# Shaping a minibinder against phosphoribosyl-AMP cyclohydrolase

The surface that our binder covers on phosphoribosyl-AMP cyclohydrolase consists of a helix, neighboring strands and a loop. It mixes charged glutamates and lysines with nonpolar side chains.

Target sequence: MKINFRNEINGVKVITAIAQDAKTNQILMLANMNKEALIKTIETGKAHYWSTSRNKLWLKGESSGHIQEVEEILVDCDMDAVILKISQTGAACHEGYLSCFYRKLNTNEVDIENLKDEDLEVILERLVNPKDVY

Starting minibinder, 88 residues: DIAYIYERYAQLPNMSPAQQSITLARLEVEALLLLMEANNPKYAGNYTEEERQEIIRLYRRARREYRARLAARYGPEAAADMDDDYDQ

Predicted complex (target, then binder):
């Protein structure tokens, strides 16, 4: 039995990874992991992901210092996704929010092909100014 | 710090293959974080150019040796799909 890297993006086989705060259970971000990212995460205890936009492996927080220390890794029933239970330094989101999921979609009469400002409500406080970190 | 990285490199030949893989991965992280700090204008003054170049060499060495072990354990495909901003 082995981890099933079933998704392929730009020739790279990946799994889905969800980072969840180990203390609060808040979902912080969703990202991709190739095989090296998962192995390095296990070996270092620090979350590594595969960037599909940059087509490269990256250590989460390498530029900002906002490292994710991994306490536990949960694997789904199909072996093709993981939850990383993590302790988050600083903000998980590049925009300075603790979670990348900082906007709530208002579903009343929404047109997903033409979203308006009122369709998205910011529901978290910004923890850090990105300009002070990035 | 740089001295710690050299110490760990000196210990590698005496480790099991599994310990070597873990050590190299951790050395790569340590070197990368030092390099990112050395290149950050806020902290760059704490590093000489000689130290920065040495950190780059140690990062590249750890990454190269780790990828070689990754390819040996899991096949060359596991290591061949990585680019690094510091290889240029």
């Amino acid at each position: 039995m082995k981890i099933n890297f079933r998704n392929e993006i730009n020739g790279v086989k990946v799994i889905t990874a969800i980072a969840q705060d180990a203390k609060t259970n808040q979902i912080l971000m969703l990202a991709n992991m190739n095989k090296e990212a998962l192995i390095k995460t296990i070996e270092t205890g620090k979350a590594h992901y595969w960037s599909t936009s940059r087509n490269k492996l990256w250590l989460k927080g390498e530029s900002s210092g906002h490292i994710q220390e991994v306490e536990e890794i949960l694997v789904d029933c199909d072996m093709d996704a993981v939850i990383l239970k993590i302790s988050q330094t600083g903000a998980a989101c590049h925009e300075g929010y603790l979670s990348c999921f900082y906007r709530k979609l208002n579903t009343n009469e929404v047109d997903i092909e033409n979203l308006k400002d009122e369709d998205l409500e910011v529901i978290l406080e910004r923890l850090v100014n990105p300009k002070d970190v990035y | 710090d740089i001295a710690y990285i050299y110490e760990r490199y000196a210990q590698l030949p005496n480790m099991s293959p599994a310990q070597q893989s873990i050590t190299l991965a951790r050395l790569e992280v340590e070197a990368l974080l030092l390099l990112m700090e050395a290149n950050n204008p806020k902290y760059a003054g704490n590093y000489t150019e000689e130290e920065r170049q040495e950190i780059i060499r140690l990062y590249r060495r750890a990454r190269r040796e780790y990828r070689a072990r990754l390819a040996a354990r899991y096949g060359p495909e596991a290591a061949a799909d990585m680019d690094d901003d510091y290889d240029q």

On binder helix 2, S21, I22 and R26 gather around target E43, E28 pairs with target K40, and V29, L32 and L33 cover target L59. Binder helix 3 lays Y66, L70 and Y74 along the target helix, while the binder's tail reaches target K56 and L57.

All structures and binding effects here, however plausible, are computed rather than measured. Each design makes one or more replacements in the parent, meaning the best binder so far.

## 1. M36Q/M82F

The predicted effect of M36Q/M82F is positive. In the binder's tail, M82 touches only target L57, whereas F82 also reaches W50 and K56, plausibly because its ring offers a broader nonpolar face. On helix 2, Q36 keeps methionine's contact with target E62 but loses S63. Neither replacement can be credited alone, and both enter the new parent.

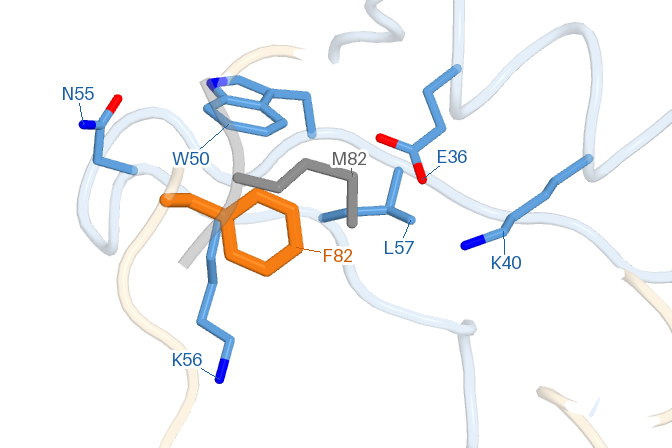
M82F near target W50, K56 and L57, with the old side chain gray, the new one orange and target residues blue. Only one of the repeated predictions is pictured each time, with dashes for its possible hydrogen bonds; the text counts only contacts that most of the models share.

## 2. F82D

F82D is expected to reduce affinity greatly. The parent's ring rests against target W50, K56 and L57, but with aspartate the binder has no reliable placement. A small, charged side chain probably cannot replace that nonpolar packing, even with a lysine nearby. F82 stays.

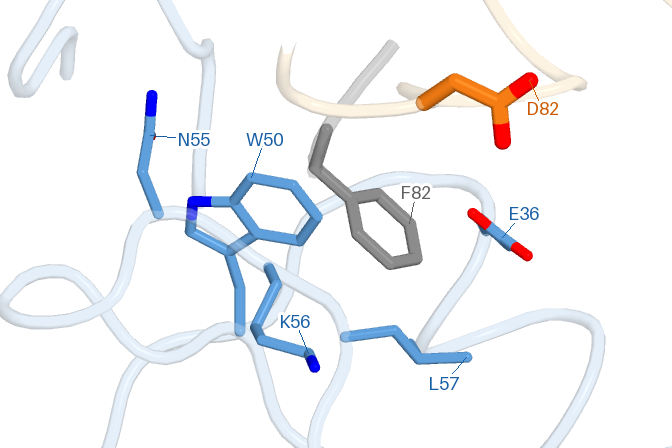
F82D beside target W50, K56 and L57.

## 3. A80R

A80R is predicted to be harmful. On helix 4, A80 grazes target N34, while arginine finds no lasting partner. Elsewhere, binder R73 gains a salt bridge to target E43, and binder Y74 loses contact with target K35. The cost may therefore be indirect, and the parent is kept.

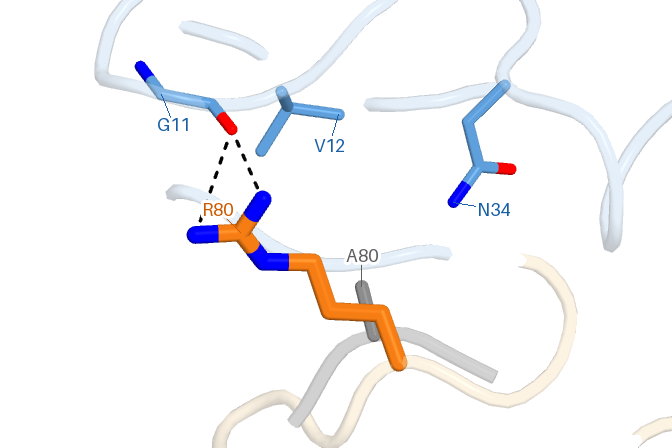
A80R near target G11, V12 and N34.

## 4. S21D/I22V/L70Y

For S21D/I22V/L70Y, the predicted effect is strongly negative. In the parent, S21 hydrogen-bonds to target E43, I22 leans on it, and L70 meets target E36 and I39. The new design has no convincing bound arrangement. Repulsion between D21 and target E43 is one possible cause, though the other replacements may contribute.

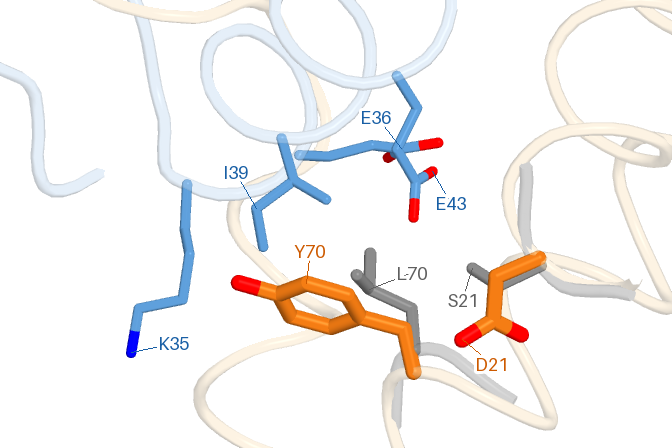
L70Y and S21D overlaid on the parent's pose, with target K35, E36, I39 and E43.

## 5. S21E/I22H

S21E/I22H is predicted to be very harmful. Both original side chains contact target E43, and once they change, the binder's position is uncertain. Glutamate would bring a like charge toward E43, while histidine would make the adjacent packing surface more polar.

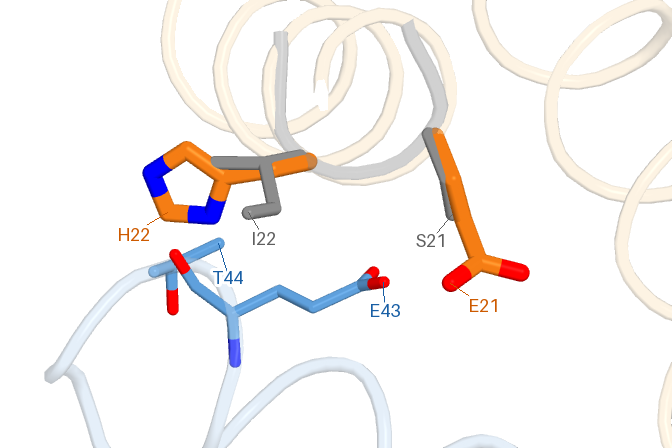
I22H and S21E superimposed on the parent's pose beside target E43 and T44.

## 6. S21D/Y66I

With S21D/Y66I, affinity is expected to fall sharply. Binder S21 and Y66 hydrogen-bond to target E43 from different helices, and the tyrosine also lies against target K40. No dependable complex emerges, perhaps because neither new side chain is suited to donating a hydrogen bond to the glutamate.

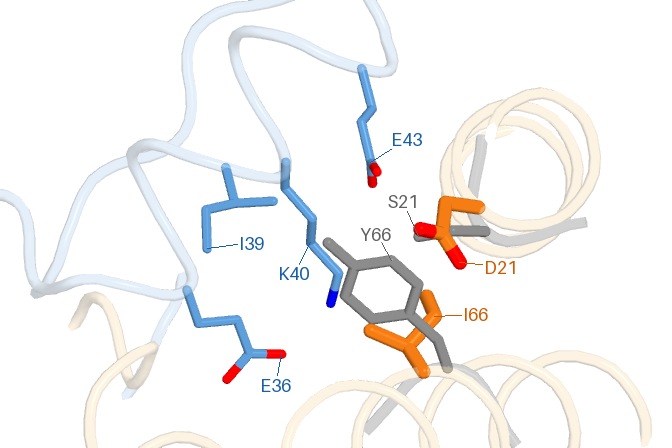
Y66I and S21D laid onto the parent's pose, with target I39, K40 and E43.

## 7. V29T/R61E/Y66I

V29T/R61E/Y66I has a large negative predicted effect. In the parent, V29 sits against target T44 and L59, Y66 engages target K40 and E43, and R61 has no stable target partner. This design cannot be placed with confidence. Adding a hydroxyl to a nonpolar contact and removing the tyrosine are both plausible costs.

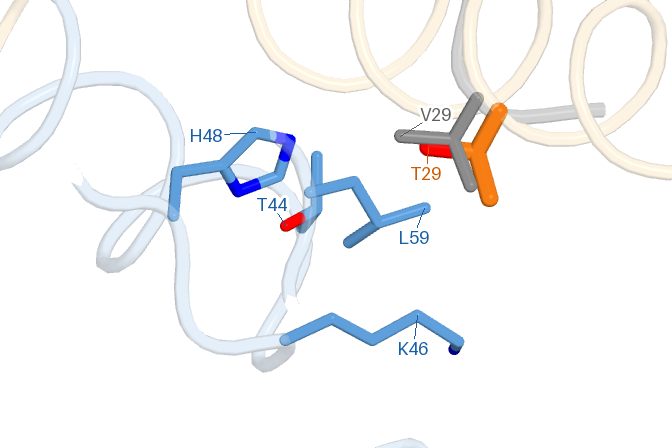
V29T overlaid on the parent's pose among target T44, K46, H48 and L59.

## 8. R67A/L70M

R67A/L70M is expected to reduce affinity substantially. On helix 3, R67 forms a salt bridge with target E36, and L70 touches target E36 and I39. Alanine removes the charge, and methionine is more flexible than leucine. Either could explain why no clear binding mode remains.

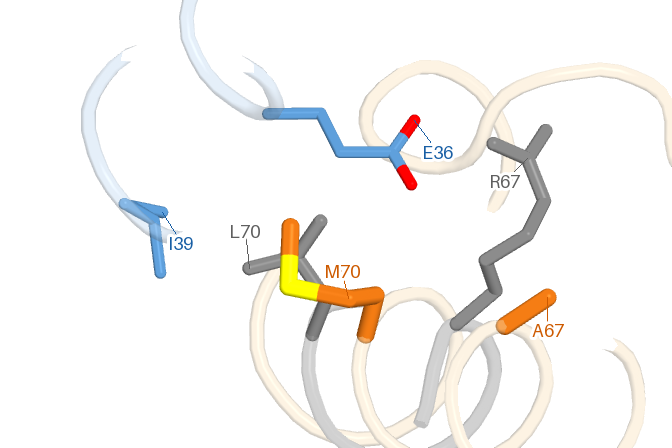
L70M and R67A beside target E36 and I39.

## 9. A25S/Y74R/D84A

The prediction for A25S/Y74R/D84A is strongly negative. Binder A25 lightly brushes target K40, E43 and T44, as binder D84 does target K56, while Y74 rests on target K35 and I39. Arginine beside K35 could cause repulsion, but the design gives no trustworthy complex in which to check. Design 1 remains the parent.

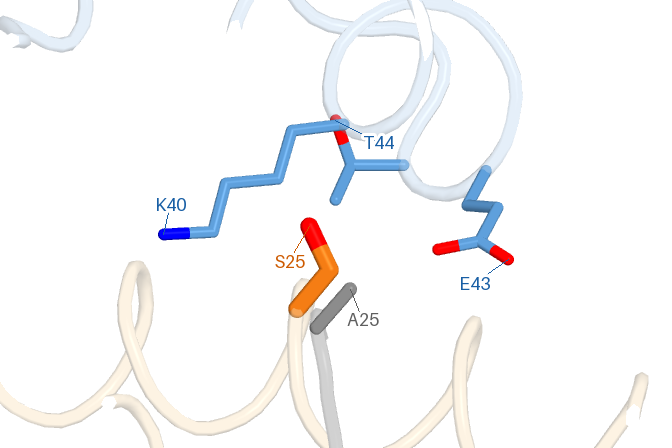
A25S laid onto the parent's pose near target K40, E43 and T44.

## 10. L70F

L70F is expected to enhance affinity greatly. Phenylalanine retains leucine's contacts with target E36 and I39 and extends to K35. Its flat ring probably covers more of the isoleucine and of the hydrocarbon stems of the charged residues.

On binder helix 4, E77 gains a salt bridge to target K13, and D81 meets target V12. Binder R67 also comes near the like charge of target K40, apparently a tolerable cost. This design becomes the parent.

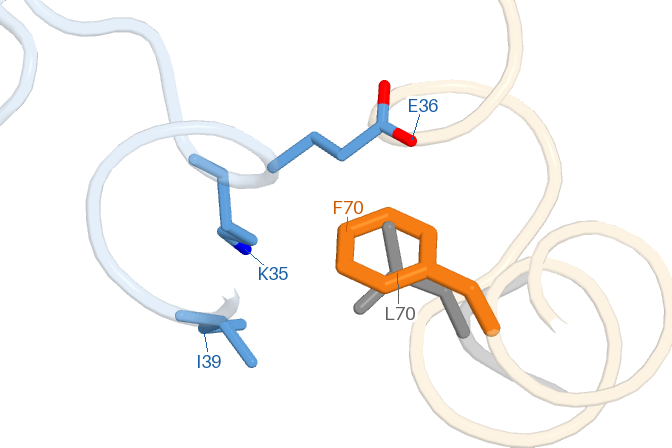
L70F with target K35, E36 and I39.

## 11. Y66W/R67N/D83Q

Y66W/R67N/D83Q is predicted to be harmful. W66 preserves the hydrogen bond to target E43 and contact with K40, but its other packing moves from E43 to E36 and I39. N67 only skims target E36, where arginine makes a salt bridge, and position 83 trades contact with target K56 for a hydrogen bond to the N55 backbone.

Binder R63 now pairs with target E36, while binder E77 loses target K13. The gains seem not to repay the losses.

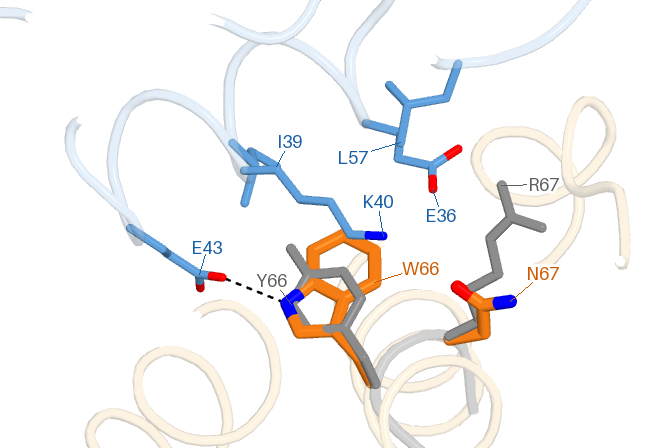
Y66W and R67N near target E36, I39, K40 and E43.

## 12. Y66Q/F82K

A strongly negative effect is predicted for Y66Q/F82K. In the current parent, Y66 still engages target K40 and E43, but F82 now lies against target E36. Exchanging both rings for flexible polar chains leaves the binder without a reliable position. Lost packing is a reasonable explanation, even though lysine could in principle pair with E36.

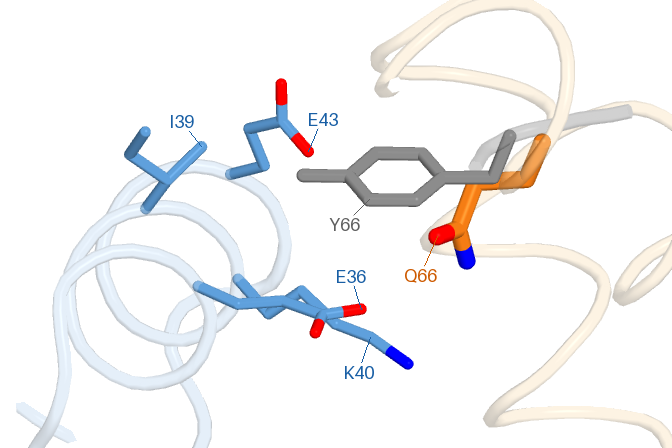
Y66Q superimposed on the parent's pose, with target E36, I39, K40 and E43.

## 13. A18E/R26N/Q36N

A18E/R26N/Q36N is predicted to be helpful. All three positions lie on helix 2. Residue 18 has no persistent target contact before or after, and N26 preserves arginine's hydrogen bond to the target E43 backbone and its contact with T44.

In this parent Q36 touches target E62 and S63, whereas the shorter N36 rests on E62 and hydrogen-bonds to its backbone. That bond may explain the gain, although no design isolates it. All three replacements pass into the new parent.

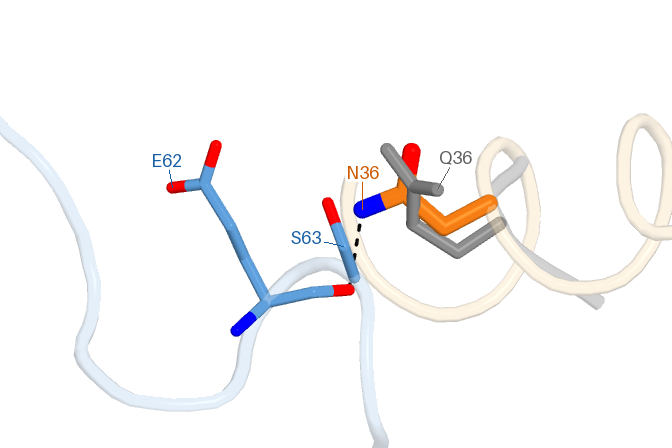
Q36N beside target E62 and S63.

## 14. I22W/F70Y/F82W

I22W/F70Y/F82W is expected to reduce affinity markedly. W22 still touches target E43, and W82 adds a hydrogen bond to its contact with target E36. Y70 keeps target E36 and I39 but loses K35. The whole binder shifts, breaking the salt bridges from R67 to target E36 and from E77 to target K13. Together, the larger side chains may be too bulky for the parent's fit.

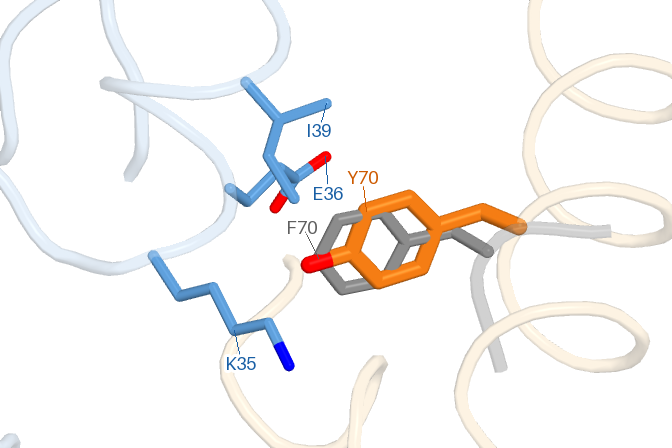
F70Y with target K35, E36 and I39.

## 15. S21R/D81L

The predicted effect of S21R/D81L is strongly negative. R21 turns serine's hydrogen bond with target E43 into a salt bridge. L81 keeps target V12 but gives up aspartate's contact with W50 and hydrogen bond to N34. Binder R67 also loses its pairing with target E36 and its proximity to K40, and F70 leaves target K35. A new salt bridge apparently cannot offset these wider changes.

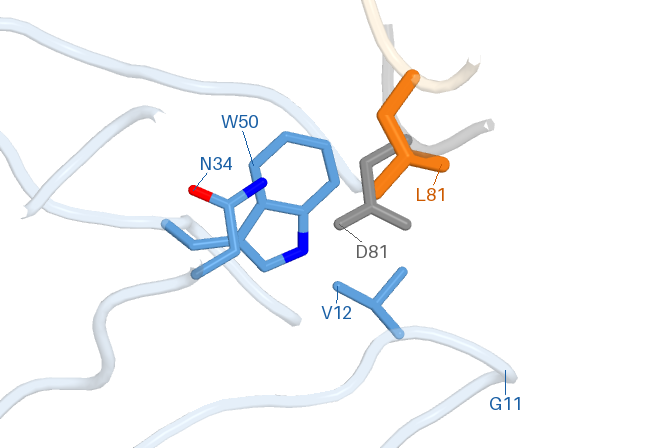
D81L among target G11, V12, N34 and W50.

## 16. Y66R/Y74W

Y66R/Y74W is predicted to be very harmful. The parent's tyrosines line the target helix, Y66 at K40 and E43, and Y74 at K35 and I39. No credible complex results when both change. Arginine might be repelled by target K40, or tryptophan might fit poorly.

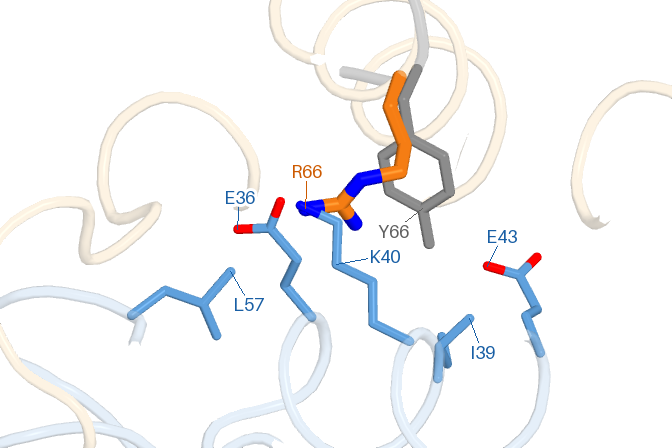
Y66R overlaid on the parent's pose near target E36, I39, K40 and E43.

## 17. D81E/F82R

Expected affinity drops steeply with D81E/F82R. Binder D81 fits against target V12 and W50 while hydrogen-bonding to N34, and F82 touches target E36. The new design's placement is unresolved. Glutamate preserves the charge but may overreach, and arginine may be a poor substitute for the ring.

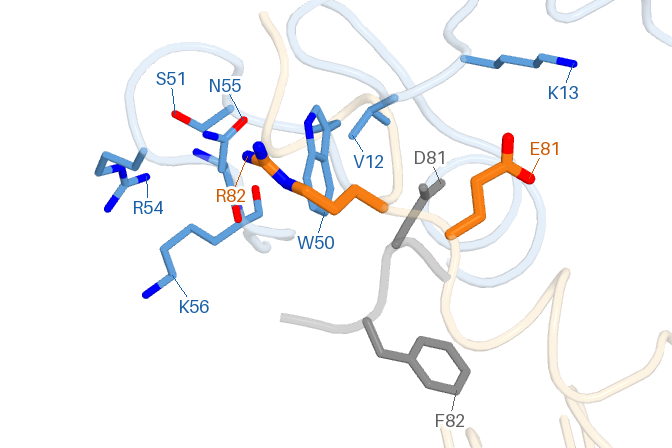
D81E and F82R laid onto the parent's pose, with target V12, K13, W50 and K56.

## 18. S21M/E28D/E77R

S21M/E28D/E77R carries a large negative predicted effect. D28 maintains the salt bridge to target K40, but M21 only grazes target E43 in place of serine's hydrogen bond, and R77 loses glutamate's pairing with target K13. Binder A25 gains contact with K40, while N26 loses its bond to the target E43 backbone and D81 leaves target V12. The lost polar contacts are likely contributors, and the parent stands.

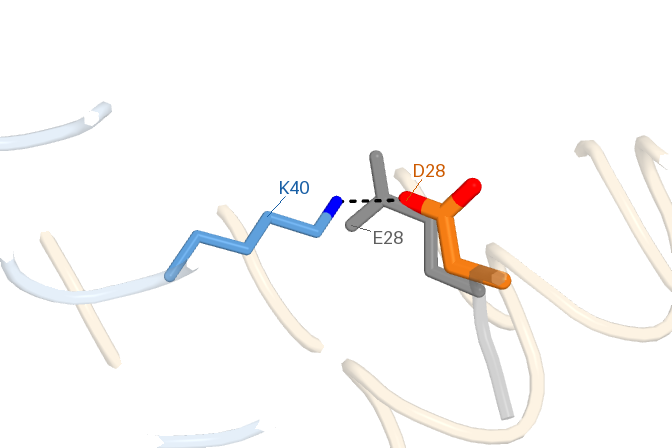
E28D beside target K40.

## The resulting binder

Design 13 is the best overall and is predicted to bind far better than the start. It differs from the starting sequence by A18E/R26N/M36N/L70F/M82F, and its interface is modelled with confidence.

Final sequence: DIAYIYERYAQLPNMSPEQQSITLANLEVEALLLLNEANNPKYAGNYTEEERQEIIRLYRRARREYRARFAARYGPEAAADFDDDYDQ

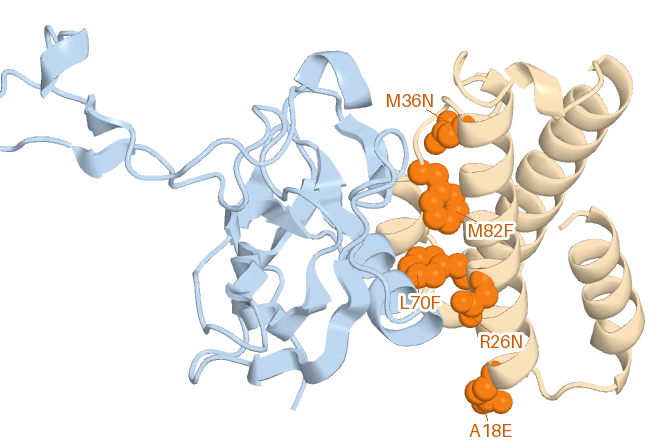
The whole final complex, with the target pale blue, the binder pale orange and side chains that differ from the start as orange spheres.

## What this target wants from a binder

The predictions favor aromatic packing along the target helix. The clearest case is binder F70, against target K35, E36 and I39, flanked by Y66 and Y74. Phenylalanine is also favored at binder position 82, where aspartate alone is very harmful. Most other preferences are less certain because they rest on combined replacements or on modelled contacts.

Around target E43, the favored arrangement has neutral hydrogen-bond donors at binder S21, N26 and Y66, with I22 alongside. Nonpolar V29, L32 and L33 cover target L59, and N36 bonds to the target E62 backbone. Complementary charges pair binder E28, R67, E77 and D85 with target K40, E36, K13 and K56, respectively, while the short D81 hydrogen-bonds to target N34.

The predictions argue against acids at binder position 21, charged residues at 82, replacing Y66, and enlarging several interface side chains at once. They favor added contacts that leave the existing hydrogen bonds and salt bridges in place.